Side chains at the interface of a nanobody and a VOC family protein

The target is a VOC family protein from Rhodospirillales, or possibly one domain of it: MAKKVAPVPKGYRTVTPSLVVRGADAALGFYADVFGAEVLSRTYAEDEVTVLHAEMKIGNSIVVVSDELPAFGIWSPLAYGGSAVAQHLYVANVDEIWEHAVDAGCTVLVPLADTLYGERFAKVVDPFGHVWSMSKRIPAPKAEDIKAKTQAEGFSIYEPVGNREEQPYPTADGTQTESETAAA

The starting binder is a nanobody, numbered sequentially along its chain rather than by an antibody scheme: ELQLVESGGGLVQAGGSLTVSCAASGFTIRYFQMGWSRQAPGKERELVAAIDHKGKTNYADTVKGRFTISRDNAKNTLYLQMNSLKPEDTAMYYCAASHRPSRELGVELYDYWGQGTQVTVSG

A model of the two together, with the target as the first chain:
């Protein structure tokens, strides 16, 4: 009697993130150090350096990680000048993860702070070009309290991007956001 | 602001020893393959030593047994200990970093470079 193979592996979700990185073996170490990722499996190519497929668990979620394969047109955010996708982490220990991320060399996009929408939130770019946001749920103020506080303090809870002068706008190659060595 | 800054170069007698170092800023070397290259006058730049994120090393045949690459991730610093120096080791020595480790030695594999430090071996 043939065994039935489940369409979605036990412990996985139908949508499972699959990240391409430049230097996936080192990236798995980074994700373990910063996000507490548990590496579940890792398959090397014949060169024993290139990671063809790896799976890691962050909390209750599985994330696939693999190396660039330029010969097959498979590239990472570093080749594209960035990523338009963010992976969001709901975590109780957001302060600890934030500190680990900064210490490990992430670039800060949104510093850790309490928001008016019920989250203590931050957003970073990891050294491999992937965007991560993270938050802890916190009690949200009532809409009437937000409005009253805003009116009493004389400032808006919104700040349109177009009113902020000199905000860099990333180019297709990412040079404007990632040209830190150009200053040297 | 990613920078690699070499230091420790100088003049040394043939048969002598010298250690050069490379301080990194704007990123942590822990997650990178690091390397040392050199360029002698009139010659092409060649990678002489590499060390991956796990500490595995590789050396060019011309320096094997005489040079030792090492890394101190806590100090964010790369080192090259050079022993039994020869006049043909005279070169500008460059620190380099690559996102991707490789079993091969090639300058084309490296993404970031320092300004270099001069090593001159007399005699």
């Amino acid at each position: 009697m043939a065994k039935k193979v489940a369409p979605v592996p036990k412990g996985y979700r139908t949508v499972t993130p699959s990240l391409v990185v430049r230097g996936a073996d080192a990236a798995l170490g980074f994700y373990a150090d910063v996000f507490g990722a548990e590496v579940l499996s890792r398959t090397y190519a014949e060169d024993e350096v290139t990671v063809l497929h790896a799976e890691m668990k962050i909390g209750n979620s599985i994330v696939v990680v693999s190396d660039e394969l330029p010969a097959f047109g498979i590239w990472s955010p570093l080749a594209y000048g960035g990523s338009a996708v963010a992976q969001h982490l709901y975590v109780a220990n957001v302060d600890e993860i934030w500190e680990h991320a900064v210490d490990a060399g992430c670039t800060v996009l949104v510093p850790l702070a309490d928001t008016l929408y019920g989250e203590r939130f931050a957003k970073v770019v990891d050294p491999f070009g992937h965007v991560w946001s993270m938050s802890k749920r916190i009690p949200a103020p009532k809409a009437e309290d937000i409005k009253a506080k805003t009116q009493a303090e004389g400032f808006s809870i919104y700040e349109p991007v177009g009113n902020r002068e000199e905000q860099p706008y990333p180019t297709a190659d990412g040079t404007q956001t990632e040209s830190e060595t150009a200053a040297a | 602001e990613l920078q690699l800054v070499e230091s420790g170069g100088g003049l040394v007698q043939a048969g002598g020893s010298l250690t050069v170092s490379c301080a990194a800023s704007g990123f942590t070397i822990r997650y990178f393959q690091m390397g040392w290259s050199r360029q002698a006058p009139g010659k092409e730049r060649e990678l002489v030593a590499a060390i991956d994120h796990k500490g595995k090393t590789n050396y060019a045949d011309t320096v094997k047994g005489r040079f030792t690459i090492s890394r101190d991730n806590a100090k964010n610093t790369l080192y090259l200990q050079m022993n039994s120096l020869k006049p043909e080791d005279t070169a500008m020595y460059y620190c380099a970093a690559s996102h991707r480790p490789s079993r091969e030695l090639g300058v084309e594999l490296y993404d970031y470079w320092g300004q270099g430090t001069q090593v001159t071996v007399s005699g």

The site on the target includes a helical surface bearing D25, A26, F30, D33 and A104, with L78 in another helix, D67 in a strand, and R22, E48, T50, E68, P127 and F128 in loops. All structures and outcomes here come from comparing computed models, and none is measured. Each trial alters the baseline, meaning the best design so far.

What happens with T28→A in CDR1 and H53→P in CDR2, when the threonine rests against target A104 and the histidine lies on target D25 and A26, hydrogen bonding to D25? The result is a large predicted loss, and the variant cannot be placed reliably on the target. Proline cannot donate that hydrogen bond and may distort the loop, but the trial does not separate the two mutations.

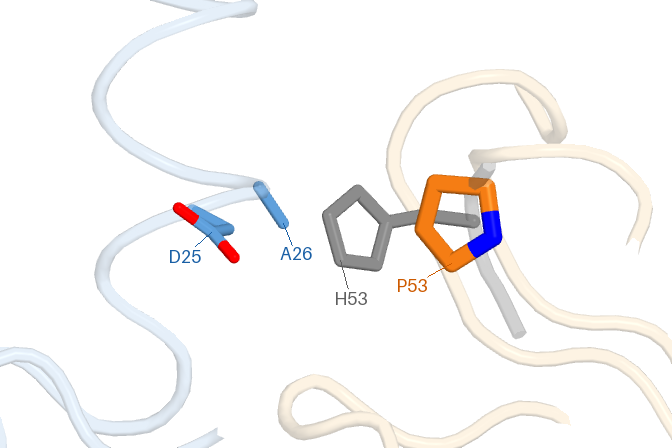
H53→P beside target D25 and A26, with the old side chain gray, the new one orange and target residues blue. Dashes in these pictures mark polar contacts in a single prediction; the text counts only contacts that most of the models share.

How does the binder fare with Y31→R and K54→T? Its Y31, in CDR1, leans on target F30 and hydrogen bonds to D33, while its K54, in CDR2, forms a salt bridge with target D25. Predicted affinity decreases sharply, and the binding arrangement becomes uncertain. Removing an aromatic ring and a charge pair together is plausibly too costly, though either could dominate.

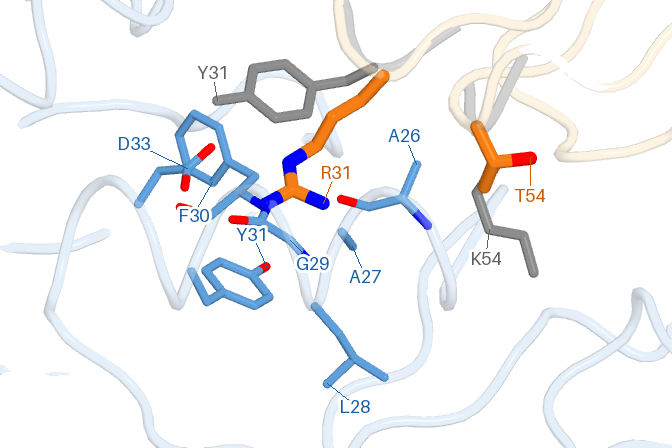
Y31→R and K54→T laid onto the baseline pose, near target residues including A26, F30 and D33.

What about R30→K with H53→F, which changes the CDR1 arginine paired with target D33 and the histidine bonded to target D25? This brings a predicted loss, with no dependable model of the complex. Lysine keeps the positive charge, whereas phenylalanine gives up hydrogen bonding, so chemistry makes position 53 the likelier cause.

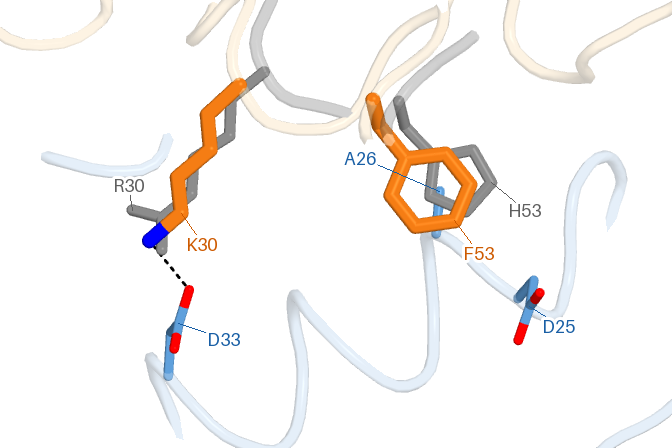
H53→F and R30→K with target D25, A26 and D33.

In CDR3, R100 lies against target R22, so what does R100→S do? Predicted affinity is essentially unchanged, and the mutation is not kept. Serine only grazes R22, and binder R103 loses its salt bridge with target E48. Neither of the original contacts seems to contribute much on balance.

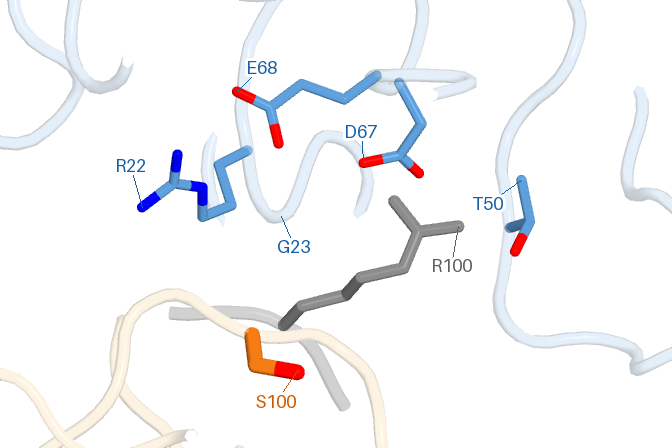
R100→S among target R22, G23, T50, D67 and E68.

Its CDR3 neighbor H99 sits against target R22 and L78. What follows from H99→Y? A large predicted loss follows, and the model finds no convincing placement for the binder. Tyrosine's longer side chain may not fit the space that histidine occupies.

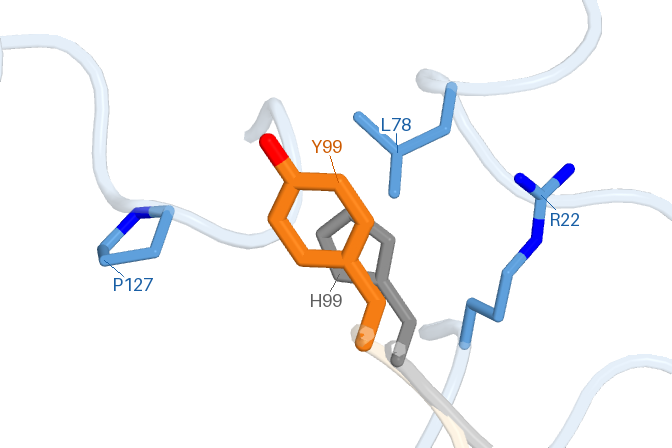
H99→Y with target R22, L78 and P127.

What if H53→N puts an amide where the binder's histidine meets target D25 and A26? Predicted affinity decreases greatly, leaving no trustworthy contacts to inspect. Asparagine can donate a hydrogen bond, so polarity alone appears insufficient. The site probably favors histidine's combination of reach, a flat ring and a donor.

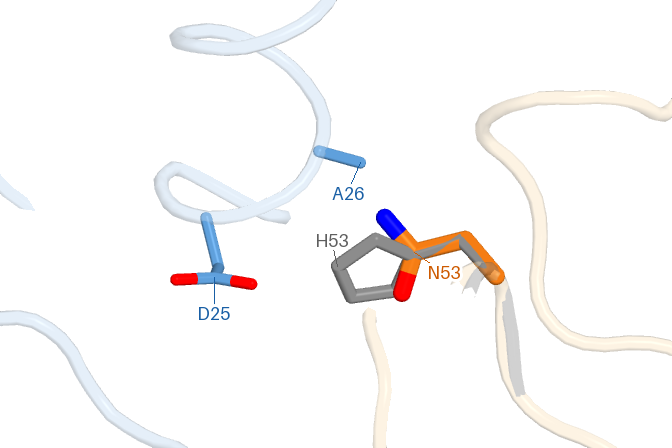
H53→N laid onto the baseline pose beside target D25 and A26.

How do G26→Y and R100→Y compare with the baseline, where the CDR1 glycine has no consistent partner and the arginine lies along target R22? Together they give a predicted loss. Binder Y26 brushes target G105, Y100 rests on target R22 and hydrogen bonds to E68, and binder Y31 gains packing against target D33. These added contacts do not explain the result, and the starting design remains the baseline.

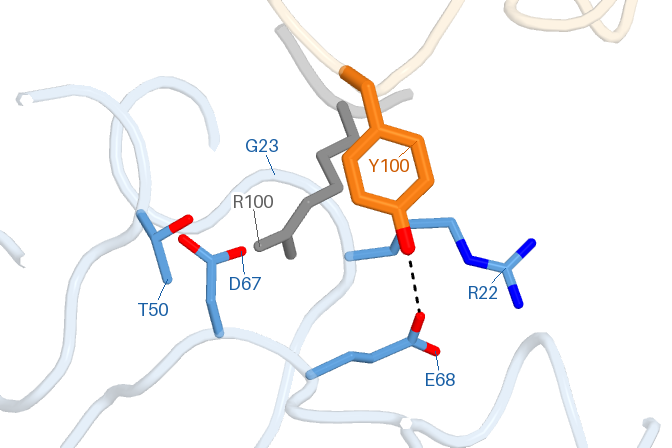
R100→Y among target R22, G23, T50, D67 and E68.

D111 in CDR3 makes only glancing contact with target R22. What comes of lengthening it by one carbon, with D111→E? Predicted affinity increases, and this variant becomes the baseline. E111 forms a salt bridge with R22, while binder H99 adds a hydrogen bond to the backbone of target P127 and settles against F128. The extra reach probably brings the opposite charges together, which may also seat the loop more closely.

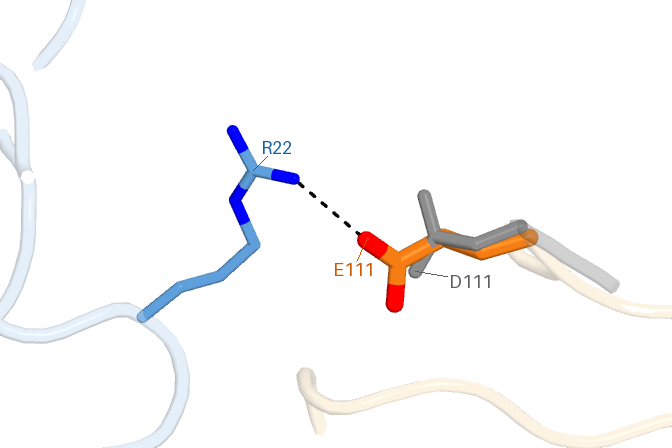
D111→E beside target R22.

With E111 in place, what do R30→K and K56→I do? The arginine forms a salt bridge with target D33, and the CDR2 lysine has no regular contact with the target. The pair yields a predicted gain, and both mutations are carried forward. K30 keeps the salt bridge and I56 finds no lasting partner, so the contacts offer no clear explanation. Lysine is at least acceptable at position 30 here, which adds to the suspicion that H53→F caused the earlier loss.

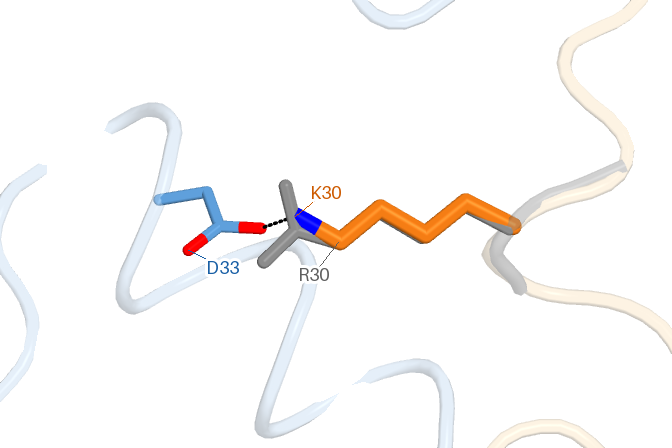
R30→K beside target D33.

Neither S98 nor G106, both in CDR3, touches the target consistently. What is the effect of S98→A with G106→R? There is a predicted gain, and both join the baseline. The new side chains also lack steady contacts, but binder R100 changes partners. It leaves target R22 and gives up a salt bridge with target E68, and instead hydrogen bonds to target T50 and the backbone of E68. One or both mutations may reshape the loop and ease repulsion between R100 and R22.

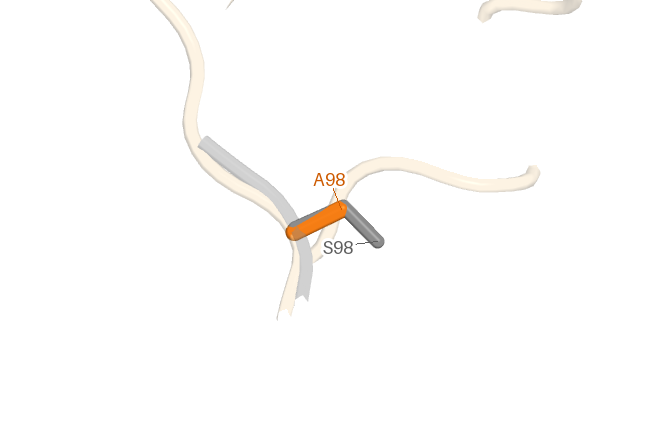
S98→A, with no target residue close enough to be drawn.

Back in CDR1, what does Y31→V do to the position that meets target F30 and hydrogen bonds to D33? Predicted affinity decreases steeply, and no reliable pose emerges. Valine is hydrophobic but short, and it has no hydroxyl, so it probably replaces neither interaction. This sensitivity suggests that Y31→R contributed to the earlier loss too.

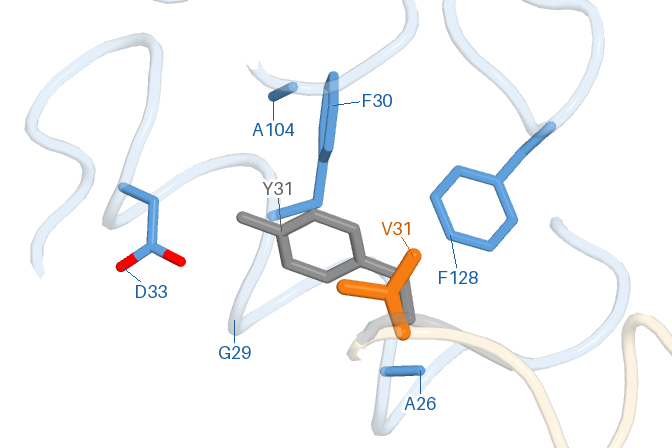
Y31→V laid onto the baseline pose, near target residues including G29, F30 and D33.

And what of Y31→F with E111→F, which changes both the tyrosine at target F30 and D33 and the glutamate paired with target R22? The predicted loss is large, and the binder's position is left in doubt. Phenylalanine can form neither the hydrogen bond nor the salt bridge, so two separate polar anchors are presumably lost at once.

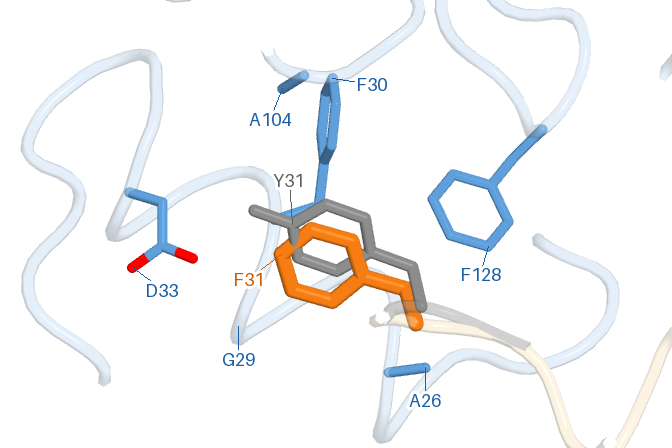
Y31→F laid onto the baseline pose, near target residues including F30, D33 and F128.

How does CDR3 respond to H99→Y with E111→W? In the baseline, H99 touches target R22, L78 and F128 and bonds to the P127 backbone, while E111 pairs with R22. Predicted affinity decreases markedly, without a credible bound arrangement. H99→Y was already costly alone in the starting design, and tryptophan cannot supply a negative charge, but its share of the loss is unknown.

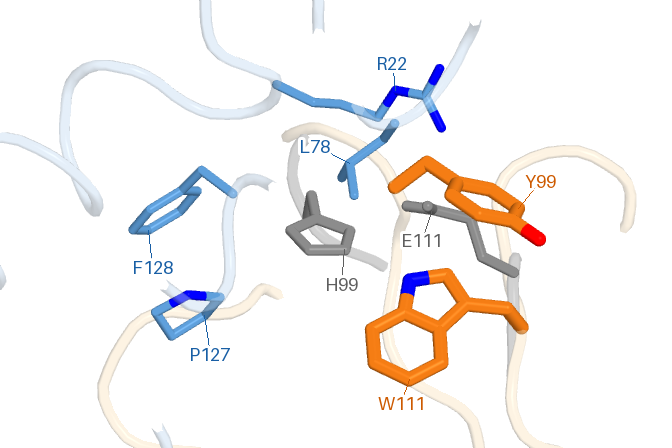
H99→Y and E111→W with target R22, L78, P127 and F128.

What does Y31→F do alone, keeping the ring that meets target F30 and removing the hydroxyl that bonds to D33? It gives a predicted loss, milder than with valine. F31 lies against target G29, F30 and D33 but makes no hydrogen bond, which suggests that ring and hydroxyl each contribute. The larger loss when E111→F accompanies this mutation also points to a real role for the glutamate in the model.

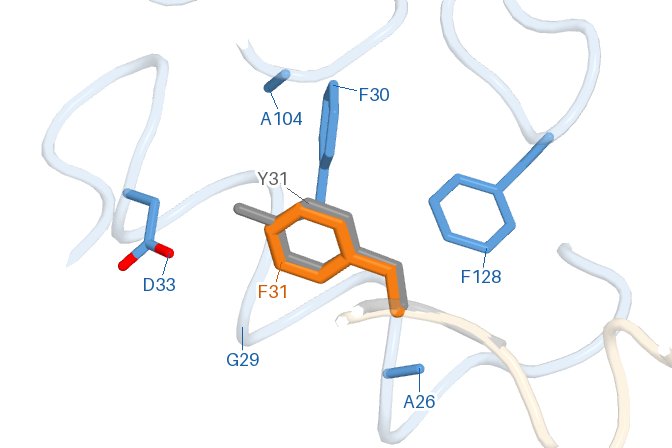
Y31→F near target residues including G29, F30 and D33.

What happens when H99→L replaces the histidine that nestles against target R22, L78 and F128 and bonds to the P127 backbone? The outcome is a large predicted loss. Leucine still touches R22 and F128, but the L78 contact and the hydrogen bond disappear, and binder F32 comes away from target P127. Taken with the tyrosine variants, this suggests a spot that needs both a compact ring and a well-placed donor.

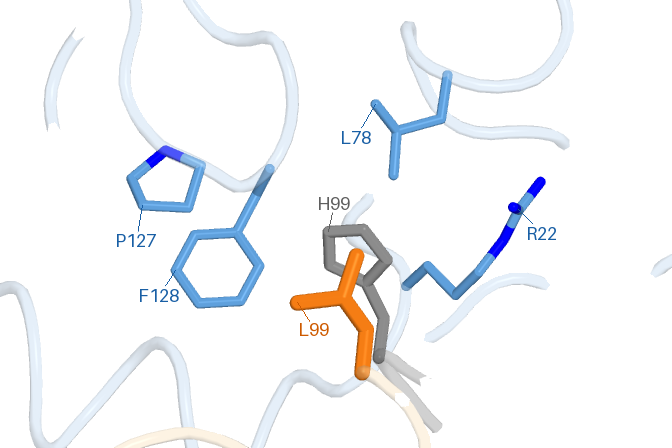
H99→L with target R22, L78, P127 and F128.

The best design overall carries R30→K, K56→I, S98→A, G106→R and D111→E. It shows a large predicted gain over the start, and its interface is modelled with confidence.

Its sequence is: ELQLVESGGGLVQAGGSLTVSCAASGFTIKYFQMGWSRQAPGKERELVAAIDHKGITNYADTVKGRFTISRDNAKNTLYLQMNSLKPEDTAMYYCAAAHRPSRELRVELYEYWGQGTQVTVSG

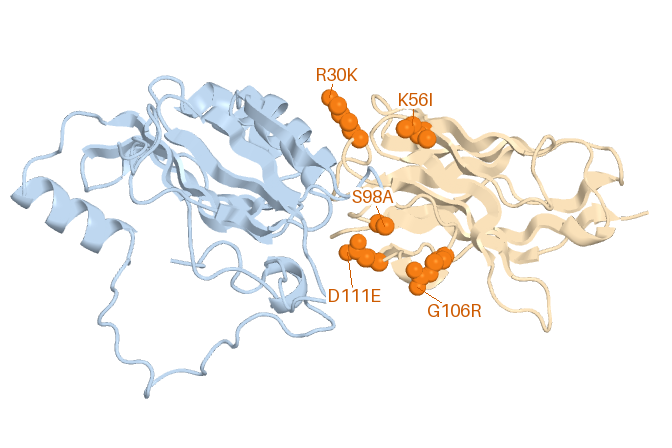
The final complex, with the target pale blue, the binder pale orange and side chains that differ from the start as orange spheres.

So what does this target want from a binder? Along its helical surface, the predictions favor tyrosine at binder position 31, with a ring for target F30 and a hydroxyl for D33, and histidine at 53, facing target D25 and A26. A positive side chain at binder position 30 pairs with target D33, while binder T28 bonds to the backbone of target A104 and binder F32 rests on target P127.

In CDR3, they favor histidine at 99, fitted among target R22, L78, P127 and F128, and glutamate at 111, long enough to pair with R22. They also favor A98 and R106 as a pair, with binder R100 turned toward target T50, D67 and E68 and away from the like charge of R22. The changes to avoid are replacing either histidine, removing the ring or hydroxyl at 31, and putting an aromatic residue at 111. At these positions, the predictions prefer a polar group of the right shape and reach to hydrophobic bulk.